# Fitting a nanobody to a Legionellaceae DNA-binding protein

This site on a DNA-binding protein from Legionellaceae mixes greasy helical side chains with charged groups and polar loops. A binder has to cover the hydrocarbon without stranding polar atoms that would otherwise bond to water. The binder here is a 113-residue nanobody. All structures are modelled, and every statement about binding is a prediction drawn from them, not a measurement.

Target sequence: MTLKNPSRLHLLNEFESAPHSALFNQQTIAAVLSCSTQLLERNRWAGGGVPYLKIGRKVLYRKSDVLNFLQQQKIYYSTSDEGQLQLVENA

Starting nanobody: QVQLQESGGGLVQPGGSLRLSCAASGTGSNMLLMGWYRQAPGKERELVASILGDGTKDYAESVEGRFTISRDNVKNTLYLQMNSLKPEDTAMYYCRDLITESWGQGTQVTVSS

Backbone model:
């Protein structure tokens, strides 16, 4: 979450309209992906998530890397714990 | 390449309803991040509704409570149910895959007495 006032639709629109080289903080990317910032942290820690940059203490994500990551996902509908769409990476 | 085809627009009286459809075909579409945009004459195109792969939906304040976005992943079809239509909703409506950045050709909605 950013400053609470921007809606997720607003953040999506900002992300969509930005150039592919634009950098976004994890709060914006969590909104775009509909996930928590804690999940983004876990994936950075474990590897295999969206590629990121560190500039000092800041973690930033490039729009093109986010889009490329999402385009590589395959959606299969299955449920175990949450009843949500399951993203399955395909080799 | 993803192909998007909108349908379901038309002329309707104020207070009426329409259901728009957007059929997705071609390679590369996983429908993880989809949106409906609209553009009224002389105005910029605006995002009015979005849906994510987990089913999370978001709406512009101007349409919240009246419009409902939904998706049929078996048919690869995105929908926009528009109720309680107002003259201000008159616009060309576009479907977009926000990941592949593809646009549909648009379907006209006209709300007029």
């Amino acid at each position: 979450m950013t400053l609470k006032n921007p809606s997720r639709l607003h953040l999506l629109n900002e992300f969509e309209s930005a150039p592919h080289s634009a950098l976004f903080n994890q709060q914006t990317i969590a909104a775009v992906l509909s996930c928590s910032t804690q999940l983004l942290e876990r994936n950075r820690w474990a590897g295999g998530g969206v590629p990121y940059l560190k500039i000092g203490r800041k973690v930033l994500y490039r729009k093109s890397d986010v889009l490329n990551f999402l385009q590589q996902q395959k959606i299969y509908y299955s449920t175990s714990d949450e009843g949500q769409l399951q993203l399955v990476e395909n080799a | 390449q993803v192909q998007l085809q909108e349908s379901g627009g038309g002329l309707v009286q104020p207070g009426g309803s329409l259901r728009l459809s957007c059929a997705a075909s071609g390679t590369g579409s996983n429908m993880l991040l989809m949106g409906w945009y609209r553009q009224a004459p002389g105005k910029e195109r605006e995002l009015v509704a979005s849906i994510l792969g987990d089913g999370t939906k978001d709406y512009a304040e101007s349409v919240e409570g009246r419009f409902t976005i939904s998706r049929d992943n078996v048919k690869n079809t995105l929908y926009l149910q528009m109720n309680s239509l107002k003259p201000e909703d008159t616009a060309m409506y576009y479907c977009r895959d926000l990941i592949t950045e593809s646009w549909g050709q648009g379907t006209q909605v006209t709300v007029s007495s």

Numbering is sequential along each chain, not by an antibody scheme. Mutations are always in the binder, each mutant is built on the running best, and target residues are marked as such.

At the start, the binder's CDR1 loop lies by target Leu12, Leu70 and Ile75, and CDR2 meets target Arg8, Leu9 and Ser34. CDR3 reaches target Glu16, His20, Lys63, Leu70 and Gln71.

## Ser50 to Ala and Ile99 to Met

Status of Ser50 to Ala with Ile99 to Met: predicted affinity greatly diminished versus the running best. Ser50 in CDR2 only grazes target Arg8, Leu9 and Leu12. Ile99 in CDR3 rests against target Leu70 and Gln71, hydrogen bonding to the latter through its own backbone. The mutant cannot be placed reliably, so neither the missing hydroxyl nor the more flexible methionine can be singled out. Both are dropped.

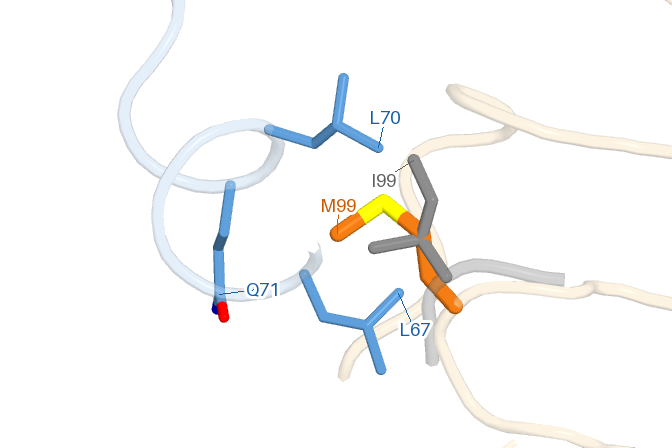
Ile99 to Met near target Leu67, Leu70 and Gln71, with the old side chain in gray, the new one in orange and target residues in blue. Only one of the repeated predictions is pictured each time, with dashes for its possible hydrogen bonds; a bond that most other predictions lack is treated as absent in the text.

## Leu98 to Phe

What Leu98 to Phe is predicted to do to binding is strengthen it. In CDR3, leucine touches target Glu16, while phenylalanine also reaches target Leu12. Framework Tyr37 gains a hydrogen bond to target Asn13. The ring may fit this stretch of helix better in its present surroundings, and the mutant becomes the running best.

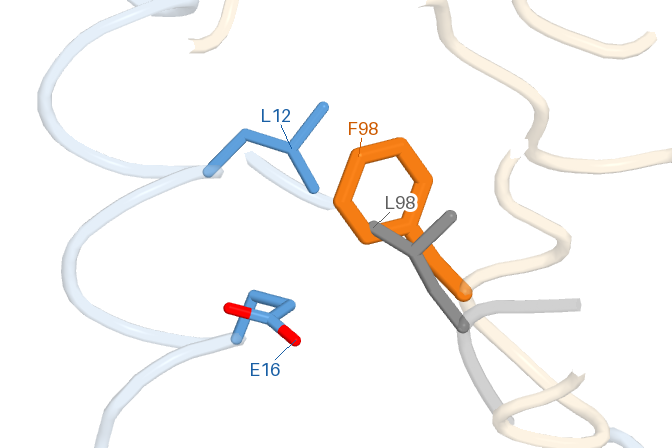
Leu98 to Phe beside target Leu12 and Glu16.

## Asn30 to Gln and Phe98 to Asn

With Asn30 to Gln and Phe98 to Asn, modelled binding weakens sharply. Asn30 in CDR1 has no lasting partner in the running best, whereas Phe98 covers target Leu12 and Glu16. Trading that ring for a small polar amide is a plausible cost, but the mutations come together and yield no trustworthy arrangement. Neither is kept.

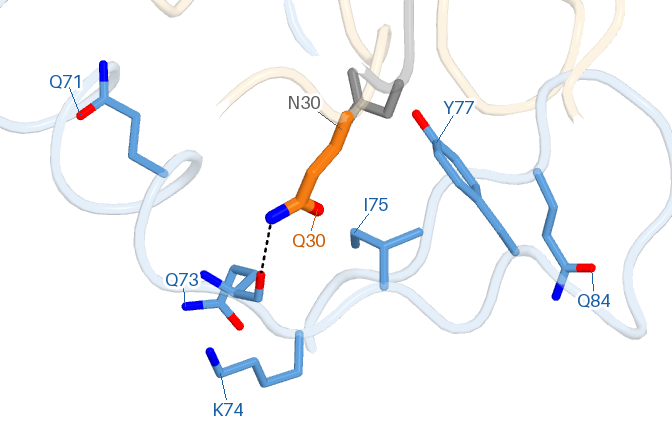
Asn30 to Gln near target Gln73, Ile75 and Tyr77.

## Glu101 to Phe

If Glu101 is changed to Phe, the binder is expected to bind much worse. This CDR3 glutamate hydrogen bonds to target His20, lies against target Leu67 and forms a salt bridge with target Lys63. Phenylalanine can supply neither polar bond, which probably explains why no convincing complex emerges. Glu101 stays.

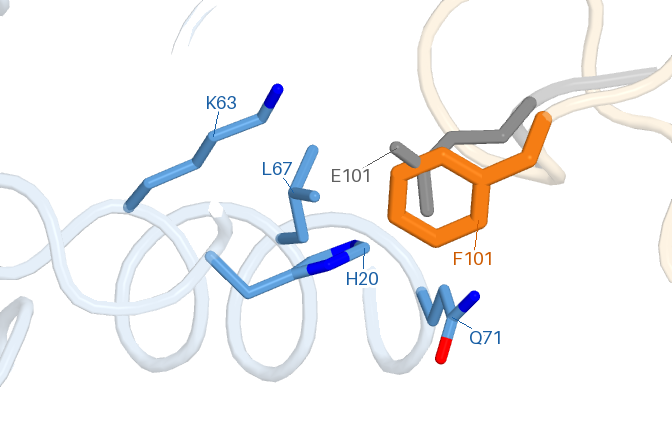
Glu101 to Phe among target His20, Lys63 and Leu67.

## Gly28 to Asp

Status of Gly28 to Asp: predicted affinity retained from the running best. Neither residue at this CDR1 position keeps hold of the target, so the added charge presumably faces water. Gly28 remains.

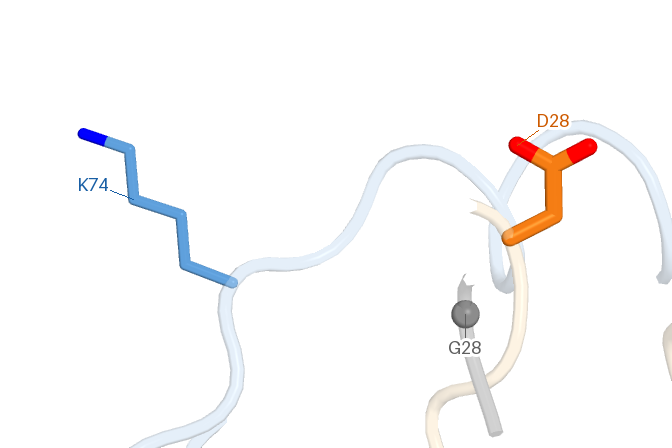
Gly28 to Asp near target Lys74.

## Asp58 to Ile

What Asp58 to Ile does to modelled binding is weaken it. In CDR2, isoleucine still touches target Arg8 and Leu9, but it cannot replace aspartate's salt bridge to that arginine. Binder Leu52 and Thr56 also lose touch with it, and Tyr37 switches its hydrogen bond from target Asn13 to Glu16. The charge pair seems to matter more than added hydrocarbon, and Asp58 stays.

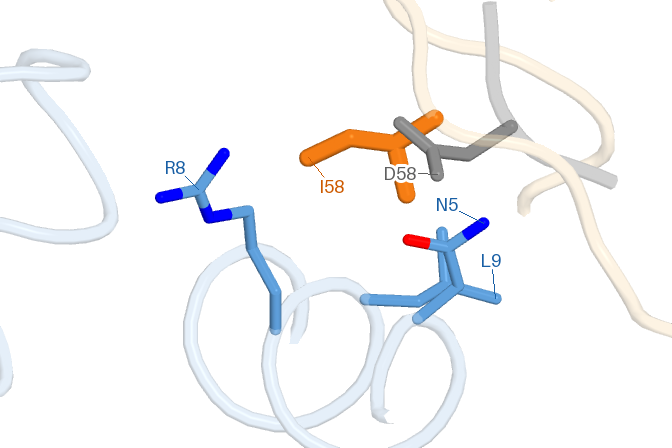
Asp58 to Ile beside target Arg8 and Leu9.

## Leu52 to His

With Leu52 to His, predicted binding improves. In CDR2, leucine leans on target Arg8 and Ser34. Histidine keeps the serine contact and hydrogen bonds to the backbone of target Val32, something a hydrocarbon side chain cannot do. That bond appears to outweigh the contacts with target Arg8 lost here and at binder Thr56. His52 joins the running best.

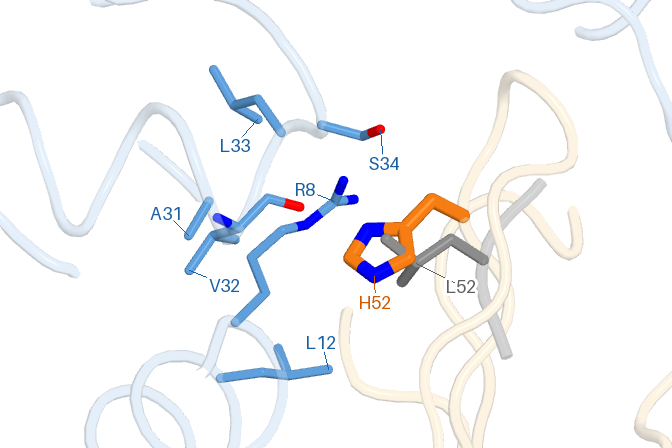
Leu52 to His near target Arg8, Val32 and Ser34.

## Leu32 to Phe and Leu33 to Met

If Leu32 becomes Phe and Leu33 becomes Met, the binder is predicted to bind worse. In CDR1, Phe32 keeps leucine's contacts with target Ile75 and Leu85 and adds target Leu87, while Met33 trades target Leu12 for target Val32. Binder Tyr37 and Thr56 lose their hydrogen bonds to target Asn13 and Ser34. The larger side chains may unsettle the polar fit, though their effects cannot be separated. Both leucines stay.

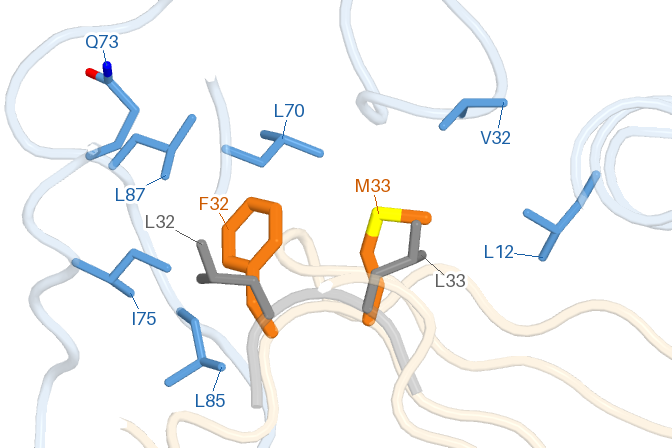
Leu32 to Phe and Leu33 to Met, with target Leu12, Val32, Ile75, Leu85 and Leu87.

## Ser29 to Ala and Ile99 to Val

With Ser29 to Ala and Ile99 to Val, predicted affinity is about that of the running best. CDR1 position 29 has no stable partner either way. Valine, branched like isoleucine, keeps the contacts with target Leu70 and Gln71, and its backbone hydrogen bonds to the glutamine. Neither mutation is carried forward.

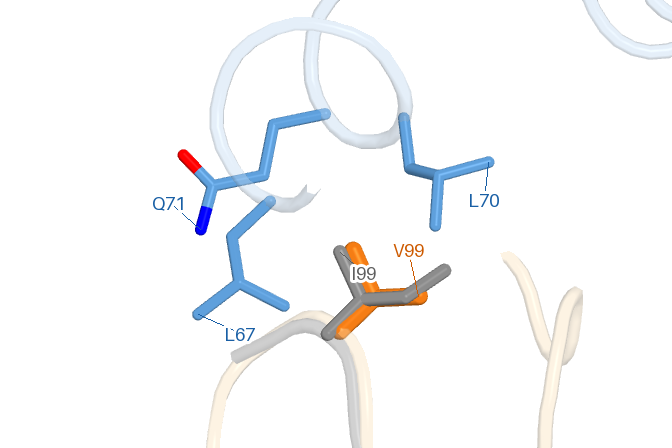
Ile99 to Val beside target Leu70 and Gln71.

## Gly28 to Gln and Thr100 to Tyr

What Gly28 to Gln and Thr100 to Tyr do to computed binding is leave it about as it is. Position 28 again finds no partner. In CDR3, threonine only brushes target Gln71, whereas tyrosine lies against it and hydrogen bonds to its backbone. Binder Gly53 loses a backbone hydrogen bond to target Leu85, perhaps offsetting the gain. The pair is set aside.

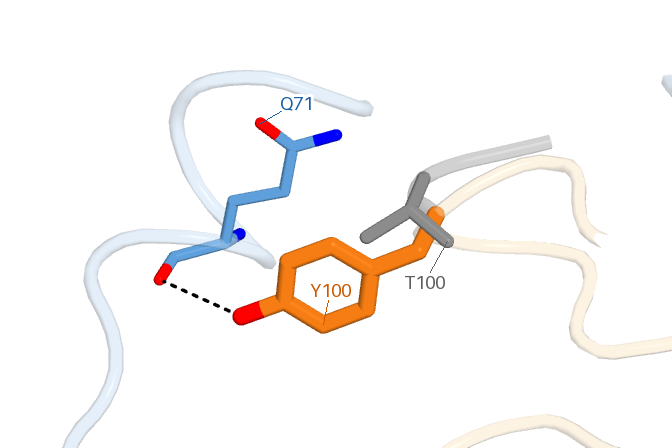
Thr100 to Tyr beside target Gln71.

## Lys57 to Thr

With Lys57 to Thr, modelled binding holds steady. The CDR2 lysine forms a salt bridge with target Glu82, and threonine finds no replacement. Binder Leu32 and Gly53 also let go of target Leu85. These contacts near the end of the target chain apparently contribute little. Lys57 remains.

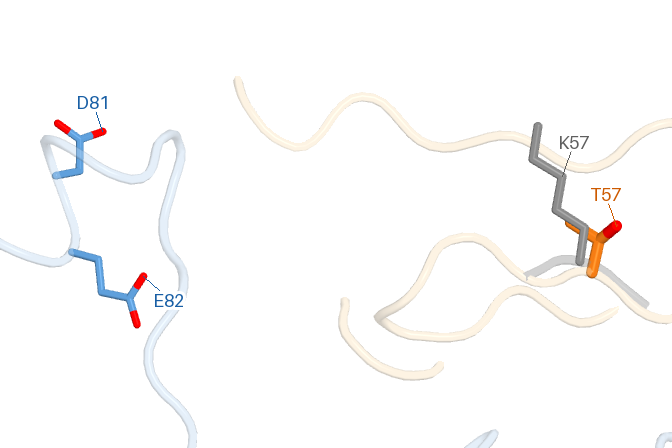
Lys57 to Thr near target Asp81 and Glu82.

## Leu32 to Arg and Phe98 to Val

If Leu32 becomes Arg and Phe98 becomes Val, the binder is expected to bind better. Position 32 leaves target Ile75 and Leu85 to lie against target Tyr76 and hydrogen bond to the backbone of target Leu70. Arginine's long stem and polar tip suit such a spot. Val98 keeps target Glu16 but gives up target Leu12, and binder Tyr37, Gly53 and Thr56 lose hydrogen bonds. The gain belongs to the pair, and both enter the running best.

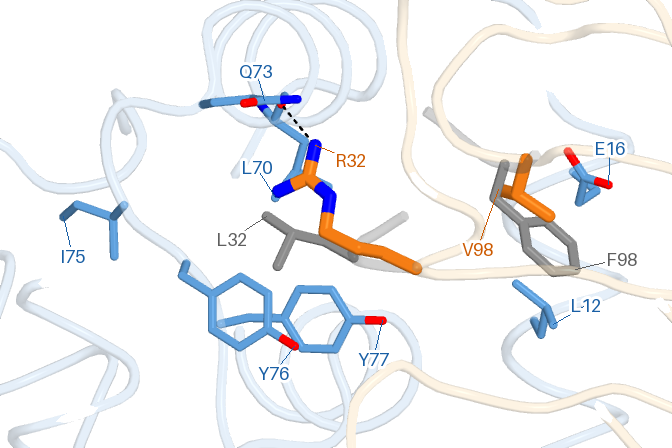
Leu32 to Arg and Phe98 to Val, with target Leu12, Glu16, Leu70 and Tyr76.

## Val98 to Leu

Status of Val98 to Leu: predicted affinity greatly diminished versus the running best. Leucine adds target Leu12 to valine's contact with target Glu16, and the binder shifts. Binder Glu101 even regains its salt bridge to target Lys63, so the contacts do not explain the drop. Since the larger phenylalanine outperformed leucine earlier, shape and surroundings probably matter more than size alone. Val98 stays.

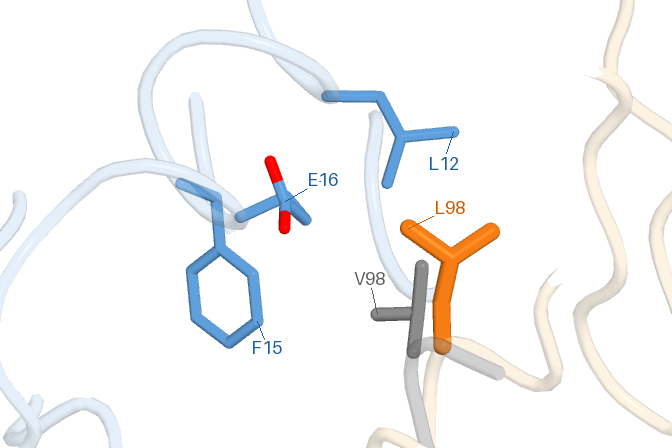
Val98 to Leu near target Leu12, Phe15 and Glu16.

## Asp58 to Glu

What Asp58 to Glu is predicted to do to binding is weaken it. Glutamate keeps the charge and still touches target Arg8 and Leu9, but the salt bridge goes. The binder shifts, and its Asp54 pairs with the arginine instead. Together with the isoleucine result, this suggests that position 58 needs a carboxylate at aspartate's shorter reach. Asp58 is kept.

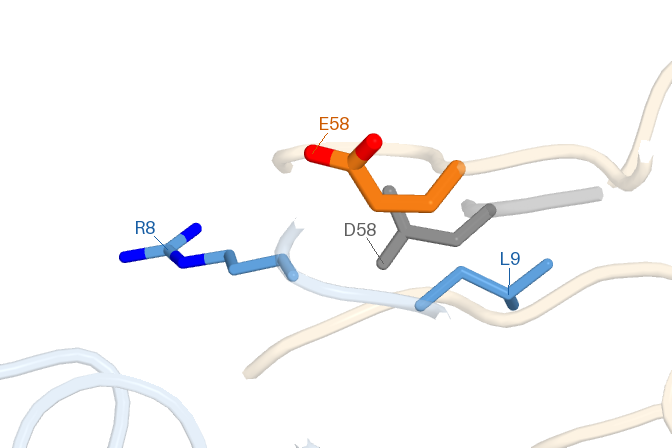
Asp58 to Glu beside target Arg8 and Leu9.

## His52 to Leu

With His52 to Leu, computed binding weakens. The restored leucine touches target Arg8 and Ser34 but forfeits the hydrogen bond to the backbone of target Val32. Histidine is now favored in two backgrounds, which supports a role for that bond, and it stays.

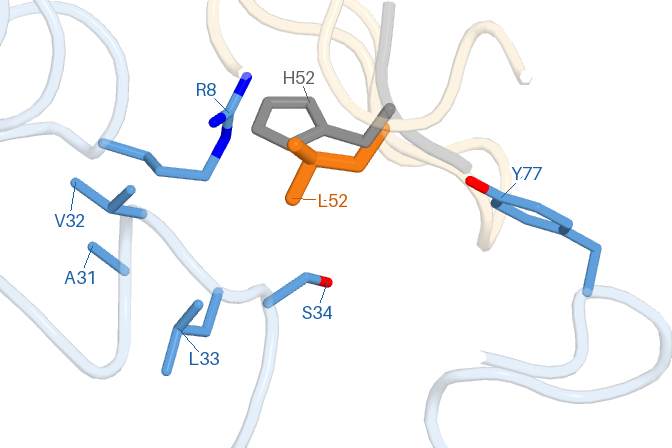
His52 to Leu near target Arg8, Val32 and Ser34.

## Ser50 to Trp

If Ser50 is changed to Trp, the binder is predicted to bind far worse. Serine skims target Leu9 and Leu12, whereas tryptophan presses against target Leu12 and Glu16. Binder Leu33 and Leu47 lose target Leu12, and Asp58 loses target Leu9. Although His52 gains contacts, the bulky ring seems to crowd out its other neighbors. Ser50 remains.

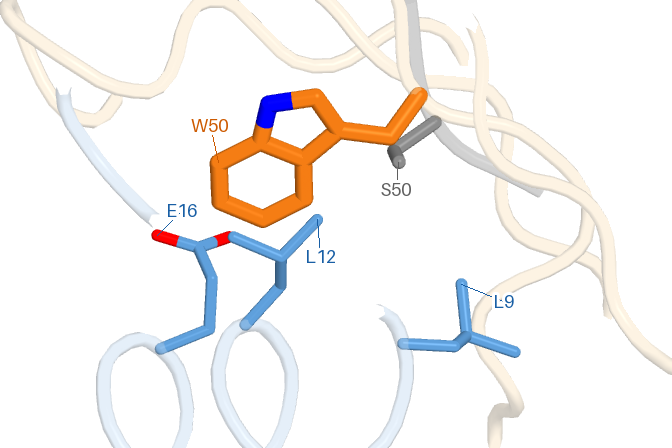
Ser50 to Trp among target Leu9, Leu12 and Glu16.

## Ile99 to Val

Status of Ile99 to Val on its own: predicted affinity retained from the running best. Valine still touches target Leu70 and Gln71, though the backbone hydrogen bond to the glutamine disappears. The binder shifts, its His52 bonding to the backbone of target Ala31 and its Thr56 to target Ser34. Either branched residue seems adequate, and Ile99 stays.

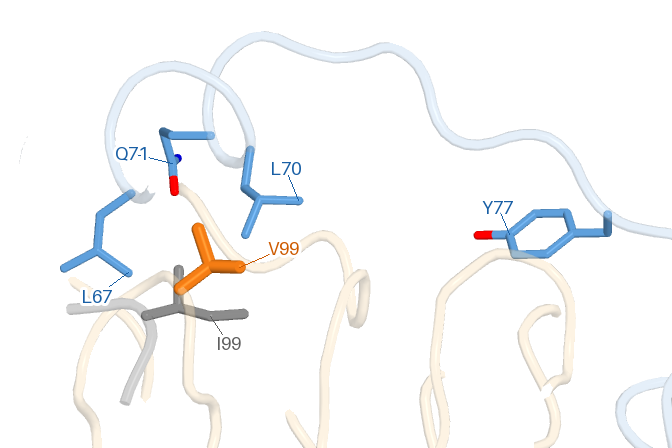
Ile99 to Val near target Leu67, Leu70 and Gln71.

## What this target wants from a binder

The overall best design carries Leu32 to Arg, Leu52 to His and Leu98 to Val, the last by way of phenylalanine. It is predicted to bind far better than the starting nanobody, with a confidently modelled interface.

Final nanobody: QVQLQESGGGLVQPGGSLRLSCAASGTGSNMRLMGWYRQAPGKERELVASIHGDGTKDYAESVEGRFTISRDNVKNTLYLQMNSLKPEDTAMYYCRDVITESWGQGTQVTVSS

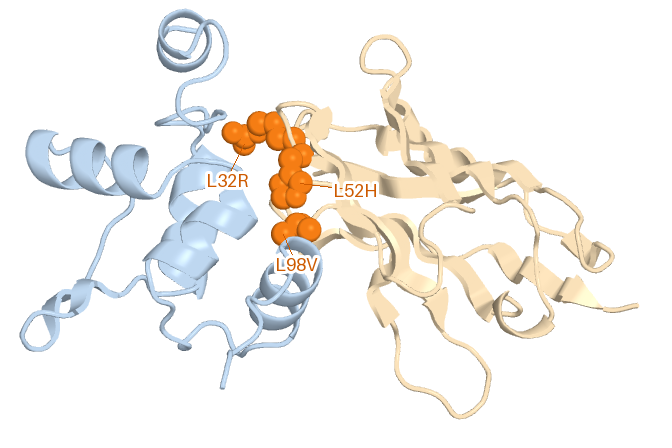
The whole final complex, with the target in pale blue, the binder in pale orange and side chains that differ from the start as orange spheres.

The predictions favor a modest hydrophobic core surrounded by well-placed polar groups. Binder Leu33 and Leu47 cover target Leu12, while isoleucine or valine at position 99 meets target Leu70 and Gln71. Binder Asp58 pairs with target Arg8, and Glu101 bonds to target His20. Binder Tyr37 and Arg96 engage target Glu16, and Asp54 bonds to target Ser34, though these positions were never varied.

The models also favor side chains that bond to the target's backbone: histidine at 52 for target Val32 and, in combination with Val98, arginine at 32 for target Leu70. The changes tried at 28, 29, 57 and 100 make little predicted difference.

The predictions argue against bulk at 50, hydrophobic replacements at 52, 58 or 101, a longer acid at 58, and leucine at 98 alongside Arg32. Touching more of the target does not by itself improve predicted binding.